Minibinder variants against a Paenibacillus Hpt domain-containing protein

The starting design was a 90-residue minibinder that laid its first two helices against a helical face of the target, an Hpt domain-containing protein from Paenibacillus.

Target sequence: MSKAERYRQIIEQTRVRFLHDATTKMHDLHQIFADYRQFDDPDPQAGSAVADRVHRHIHAIKGLALTLSYASIDELCGEMIHFILNDPPKIWKREYVEQLERYVHQLEQLLHEAAAAPPQQP

Starting binder: SMVELFASLVNFAVENEDERLKEAARRLFENLADEALGGAEDPAVIERAKELAEEIAEEDYLPEGQEFVNELLEEFERRIEEAEEAAAAQ

A model of the two together, with the target as the first chain:
Amino acid sequence: MSKAERYRQIIEQTRVRFLHDATTKMHDLHQIFADYRQFDDPDPQAGSAVADRVHRHIHAIKGLALTLSYASIDELCGEMIHFILNDPPKIWKREYVEQLERYVHQLEQLLHEAAAAPPQQP
Amino acid sequence: SMVELFASLVNFAVENEDERLKEAARRLFENLADEALGGAEDPAVIERAKELAEEIAEEDYLPEGQEFVNELLEEFERRIEEAEEAAAAQ
Repeated sequence: MSKAERYRQIIEQTRVRFLHDATTKMHDLHQIFADYRQFDDPDPQAGSAVADRVHRHIHAIKGLALTLSYASIDELCGEMIHFILNDPPKIWKREYVEQLERYVHQLEQLLHEAAAAPPQQP
Repeated sequence: SMVELFASLVNFAVENEDERLKEAARRLFENLADEALGGAEDPAVIERAKELAEEIAEEDYLPEGQEFVNELLEEFERRIEEAEEAAAAQ
């Protein structure tokens, strides 16, 4: 197997695993949002716990996105991190958790588009 | 397995002197470590993280790859020790 062929194989395996892991993270986040929505008047700590979980998953996804040539995914993850860390709400009320959920839906759409695309060169 | 993929990526990166691929391997390692230790101070989680570290250490690396992986493992082991200390304080 040539070096070029081996390189493509390793990158493709990494890409497939990245997309699978990211999709699993989206499923976890959807469950967390569903649990949060069951509260009529959620404690702000519940909202911040959601934000912490979102941040953890987004950080992991961003770490490989640009390396794998997923620039749109990397950019959206950066916007989300900015919202969570650099300019966060003082209190994680429902409206801010709903904004996080809108971000996660956008990210999920980008991940779905990435999974549907033919294999790309690095 | 992800550990086998990590080891292959490390060896390919060092064999080809590819710094972009070394950075990708570092990020993959950090994702594995973060997943293994994800917010839990549960002894079972800590034990699984130690098993992961051992699996990573047991893979076959080229000499430069071994050196690179050793640096990553030192940081991961430090994080595991911090998690153990936090769990003990409860």

On the binder's first helix, Met2, Leu5, Ser8, Leu9 and Phe12 ran along target Arg6, Tyr7, Ile10, Gln13 and Arg17. On the second, Leu21 met target Tyr7, and Arg27 lay over target Gly63 and Leu64. All structures and binding effects were computational judgments, with nothing measured. Each mutant was built on the incumbent, the best design up to that point, and residues are the binder's unless assigned to the target.

Ser8Asp replaced a serine that hydrogen-bonded to target Arg6. Relative to the incumbent, it seemed to leave predicted complex formation unaffected and was not kept. Asp8 formed a salt bridge with the same arginine, apparently an even trade.

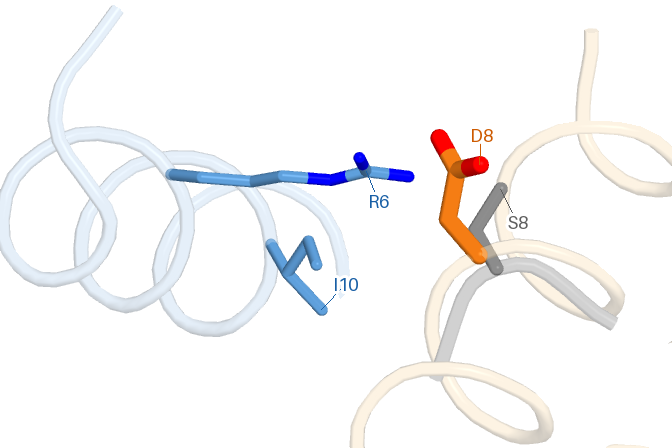
Ser8Asp beside target Arg6 and Ile10, with the old side chain gray, the new one orange and target residues blue. Dashes in these pictures mark polar contacts in a single prediction; the description keeps to bonds found in a majority of the models.

Met2Arg+Asp18Ala changed a methionine resting on target Arg17 and a loop aspartate grazing target Tyr7. The pair neither helped nor hurt computed binding and was set aside. Arg2 stayed against target Arg17 despite their like charges, and Ala18 had no steady partner. New packing on target Thr14 and Thr67 may have offset the repulsion.

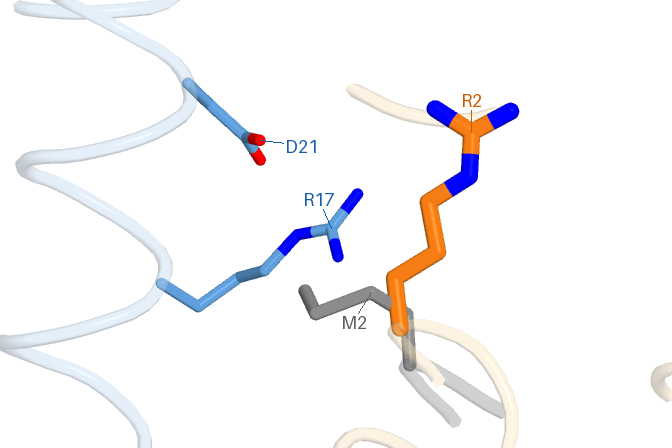
Met2Arg with target Arg17 and Asp21.

Ser8Ile+Phe12Trp+Arg20Thr altered the serine bonded to target Arg6, the ring against target Arg6, Tyr7 and Ile10, and an arginine just reaching target Thr67. The mutant showed a loss in predicted affinity and was dropped. It could not be placed reliably on the target, so no contacts explained the loss.

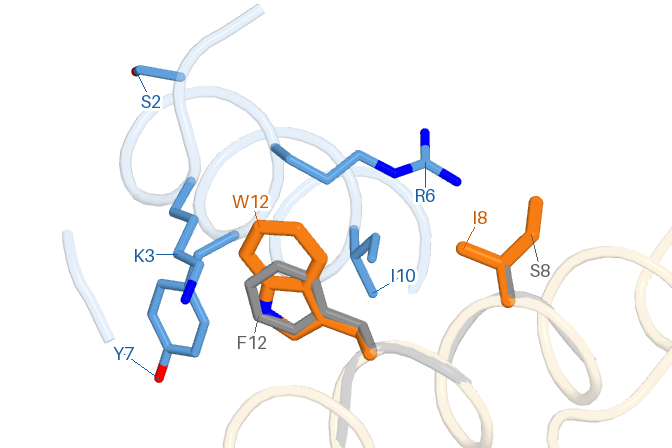
Phe12Trp and Ser8Ile laid onto the incumbent's pose, near target Arg6, Tyr7 and Ile10.

Phe12Thr put a small, branched residue in place of the ring lying on target Arg6, Tyr7 and Ile10. In modelled binding, this mutant was greatly improved, and it became the incumbent. Thr12 still touched target Tyr7 and Ile10, while Glu15 gained packing and a backbone hydrogen bond with target Lys3, and Asn16 reached target Tyr7. The bulky ring had probably held this end of the helix away.

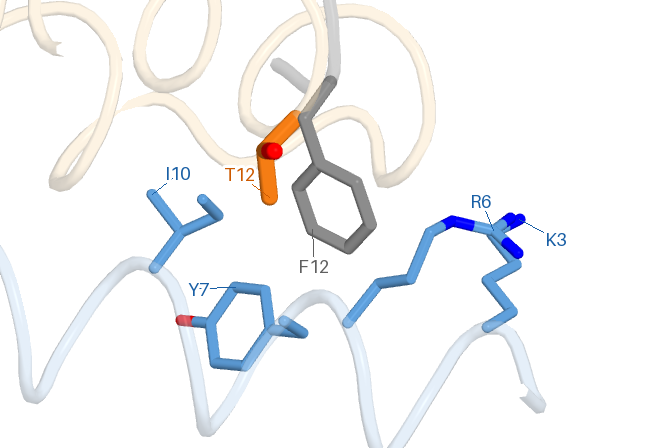
Phe12Thr among target Lys3, Arg6, Tyr7 and Ile10.

Asn16Val+Arg27Ser exchanged an asparagine on target Tyr7 and the arginine covering target Gly63 and Leu64. Following these mutations, the target was predicted to be bound far better, and both were kept. Val16 leaned on target Lys3 and Arg6, Ser27 hydrogen-bonded to the backbone of target Gly63, and Leu21 added target Ile10. Serine may have suited the exposed backbone at a glycine, though neither mutation was tested alone.

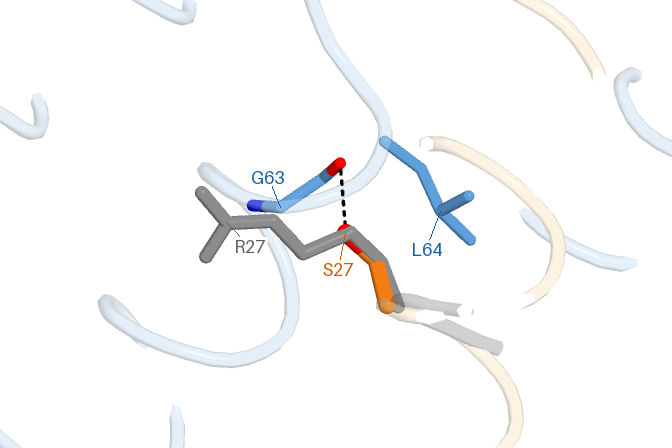
Arg27Ser facing target Gly63 and Leu64.

Asp18Ser+Ala24Leu+Gly38Asp changed residues that touched target Tyr7, Thr67 and, faintly, Arg56, respectively. The set seemed to favor complex formation in the prediction and was carried forward. Ser18 stayed on target Tyr7, Leu24 spanned target Thr14, Thr67 and Leu68, and Asp38 made a salt bridge with target Arg56. Arg20 also engaged target Thr67. Fuller packing and the new charge pair were both plausible contributors.

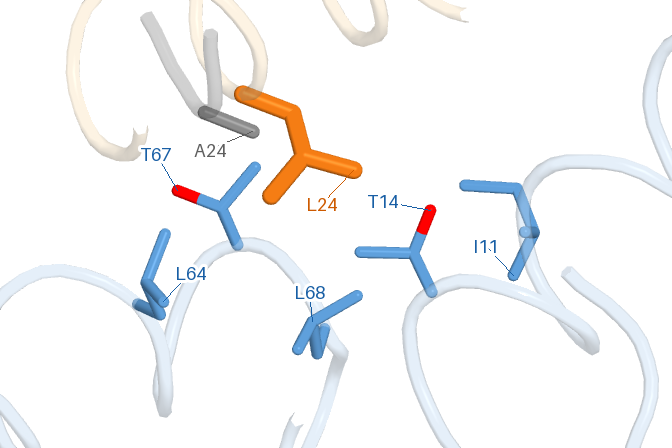
Ala24Leu amid target Ile11, Thr14, Leu64, Thr67 and Leu68.

Asp34Tyr enlarged a residue that only brushed target His59. It made no clear difference to computed binding, so the incumbent stayed. Tyr34 lay against target Arg56 and His59, but hydrogen bonds from Arg20 to target Pro122 and from Glu23 to target Thr67 disappeared, perhaps cancelling the added packing.

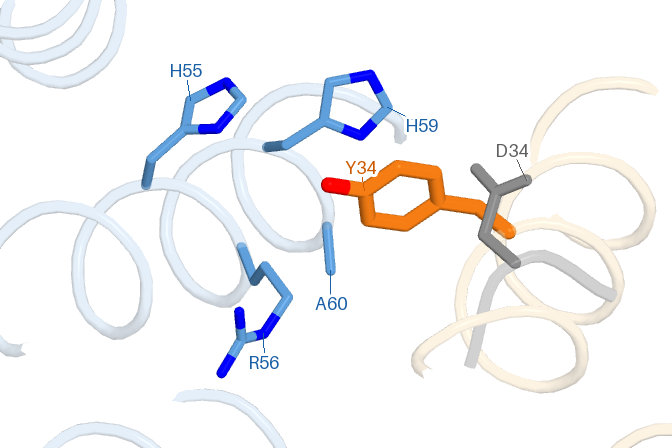
Asp34Tyr near target His55, Arg56, His59 and Ala60.

Leu9Ala+Ser27Asn+Leu28Phe replaced the leucines on target Ile10 and Leu64 and the serine bonded to target Gly63. Afterwards the binder showed a large loss in expected affinity. Ala9 and Phe28 scarcely reached the leucines' partners, and Asn27 bonded to target Thr67 instead. Weakening two hydrophobic contacts at once was a likely cause.

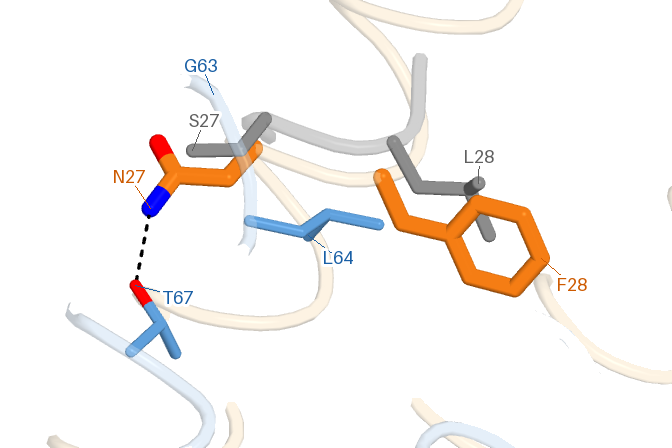
Ser27Asn and Leu28Phe with target Gly63, Leu64 and Thr67.

Leu9Phe+Glu15Leu+Leu21Gly changed the leucine on target Ile10, a glutamate paired with target Arg6, and the leucine against target Tyr7, Ile10 and Ile11. In predicted binding, the mutant was severely impaired. No dependable arrangement of the complex emerged, leaving the cause open, although glycine offers no side chain for packing and tends to destabilize helices.

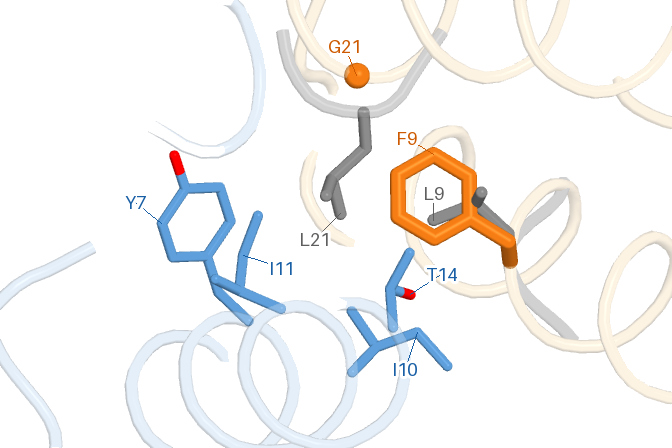
Leu9Phe and Leu21Gly laid onto the incumbent's pose, beside target Tyr7, Ile10, Ile11 and Thr14.

Arg20Leu+Leu21Glu replaced an arginine that hydrogen-bonded to target Tyr7 and Ser69 and the backbone of target Thr67 and Pro122, along with the leucine on target Tyr7, Ile10 and Ile11. The target was predicted to be bound far worse than by the incumbent. The binder shifted to another pose, with Leu20 on target Asp21 and Glu21 paired with target Lys25. Reversing the polar and nonpolar roles of these neighbors probably spoiled the original fit.

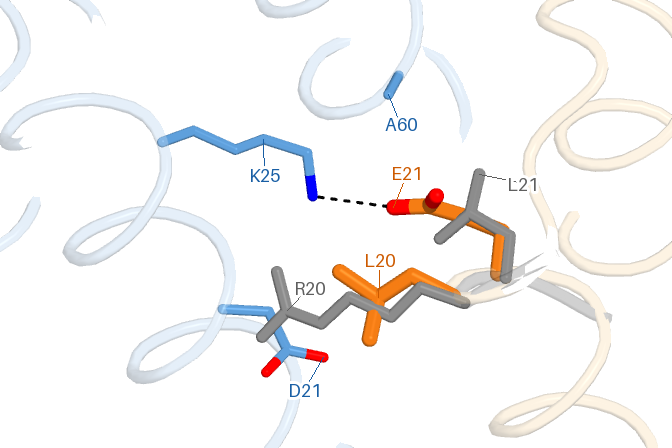
Arg20Leu and Leu21Glu near target Asp21, Lys25 and Ala60, with the old binder laid onto the new pose.

Ser27Ile put a branched hydrocarbon where serine bonded to the backbone of target Gly63. Relative to the incumbent, it seemed to disfavor modelled complex formation. Ile27 touched target Leu64 and Thr67, but the hydrogen bond was gone, as was that from Arg20 to target Ser69. A small polar residue apparently fitted this spot better.

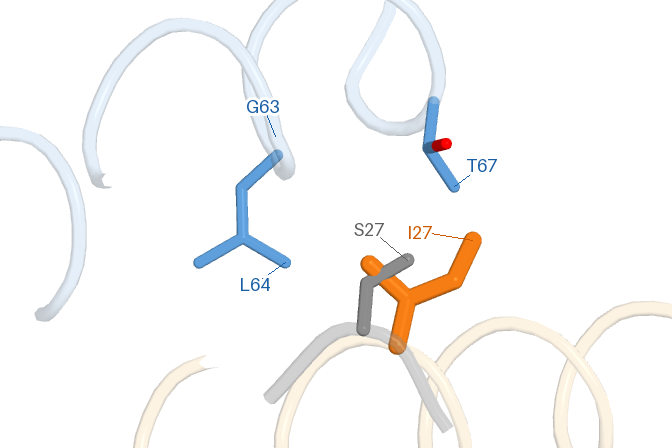
Ser27Ile against target Gly63, Leu64 and Thr67.

Arg20Trp changed only the arginine linking target Tyr7, Thr67, Ser69 and Pro122. On evaluation, it hurt computed binding badly. Trp20 touched just target Tyr7, and Glu23 let go of target Thr67, although some new contacts appeared elsewhere. The arginine's hydrogen bonds seemed to be worth more than any repulsion from nearby target Arg15.

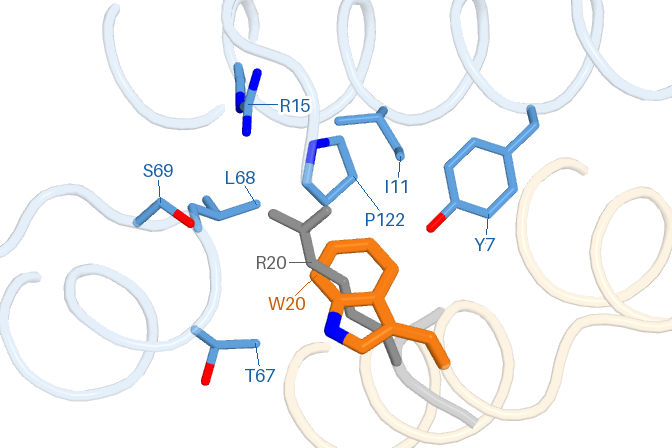
Arg20Trp with target Tyr7, Arg15, Thr67, Ser69 and Pro122.

Leu5Asp+Asp34Ile altered a leucine lying along target Gln13 and Arg17 and the aspartate at the edge of target His59. The binder lost predicted affinity relative to the incumbent. Asp5 formed a salt bridge with target Arg17, while Ile34 remained peripheral. The charge pair may have been a poor substitute for leucine's packing, though the two mutations were not separated.

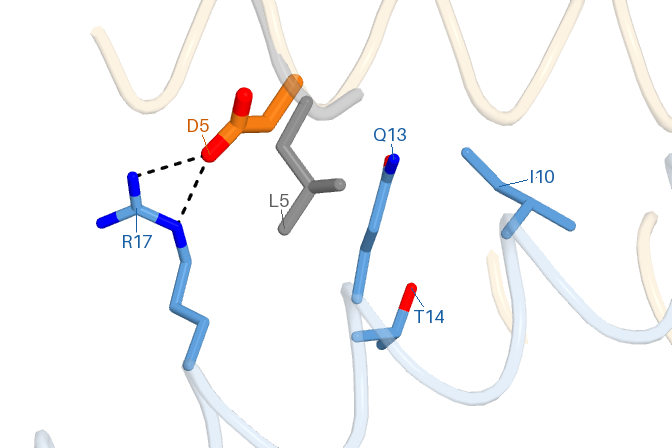
Leu5Asp beside target Ile10, Gln13, Thr14 and Arg17.

Leu21Ile moved the branch point of the side chain on target Tyr7, Ile10 and Ile11. Modelled binding was essentially unchanged, and leucine was retained. Ile21 held target Tyr7 and Ile10 while Arg20 picked up target Ile11, suggesting that this patch tolerated another aliphatic residue of the same size.

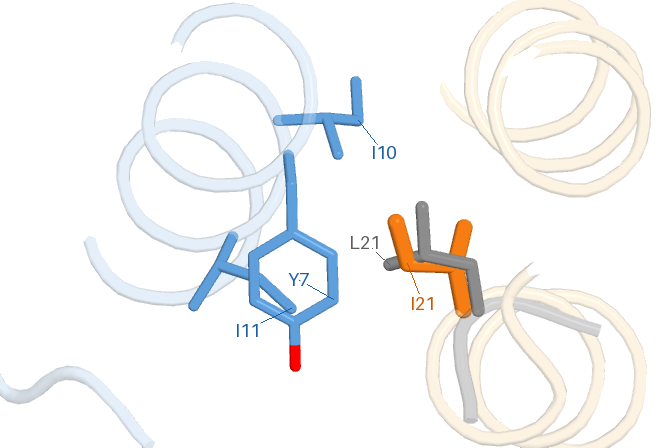
Leu21Ile facing target Tyr7, Ile10 and Ile11.

Val16Thr+Asn31Val changed the valine on target Lys3 and an asparagine hydrogen-bonded to the backbone of target Ala60. With both in place, the target was expected to be bound much more weakly. Thr16 kept its partner, and Val31 touched target Ala60 and Gly63 without the hydrogen bond. That loss, with loosened contacts at Arg20 and Glu23, may have accounted for the drop.

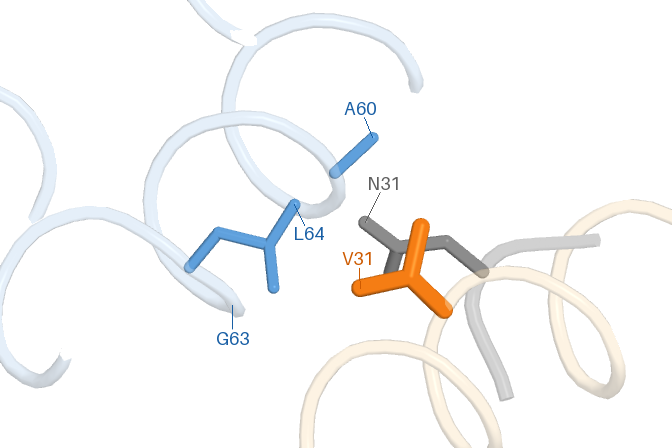
Asn31Val near target Ala60, Gly63 and Leu64.

Leu9Ser made the residue resting on target Ile10 small and polar. Compared with the incumbent, it appeared to disfavor predicted complex formation. Ser9 hardly reached that isoleucine, and Leu5 slipped off target Gln13, suggesting that leucine's nonpolar bulk helped seat the first helix.

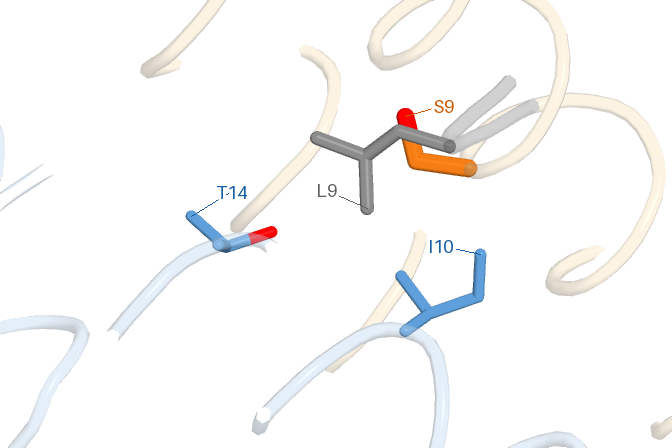
Leu9Ser with target Ile10 and Thr14.

Met2Tyr+Leu21Phe+Glu35Phe placed rings at the methionine on target Arg17, the leucine on target Tyr7, Ile10 and Ile11, and a glutamate paired with target Lys25. Together they sharply hurt computed binding. The pose was too uncertain to show why, though crowding at position 21 was one possibility.

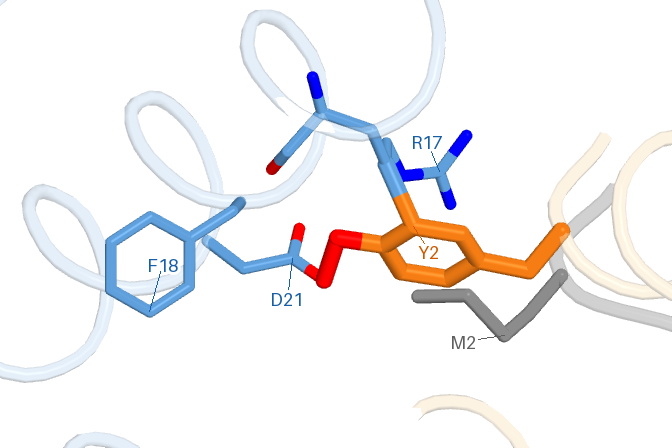
Met2Tyr beside target Arg17, Phe18 and Asp21.

The best design overall carried Phe12Thr+Asn16Val+Asp18Ser+Ala24Leu+Arg27Ser+Gly38Asp. Its interface was modelled with confidence, and its predicted binding was far better than that of the start.

Final binder: SMVELFASLVNTAVEVESERLKELARSLFENLADEALDGAEDPAVIERAKELAEEIAEEDYLPEGQEFVNELLEEFERRIEEAEEAAAAQ

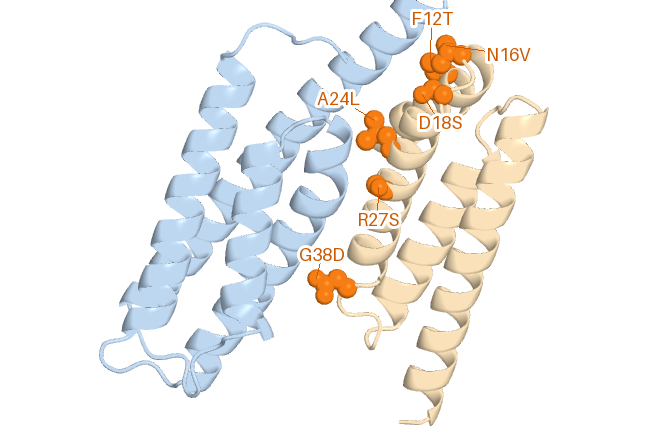
The final complex, with the target pale blue, the binder pale orange and side chains that differ from the start as orange spheres.

The predictions favored medium-sized aliphatic side chains along the target helix bearing Tyr7, Ile10 and Ile11: leucine at binder position 9, leucine or isoleucine at 21, and probably leucine at 5. At 12, compact threonine was much preferred to phenylalanine. Val16, Leu24 and Leu28 extended the packing and Asp38 paired with target Arg56, but support for these came only from combined mutations.

Around target Ala60 to Ser69, the predictions favored side chains able to hydrogen-bond to the backbone: arginine at 20, a small serine at 27 and, less certainly, asparagine at 31. They argued against hydrophobic replacements at those positions and against trading the interface leucines for small or charged residues. A salt bridge at 8 or an aromatic ring at 34 brought no predicted gain.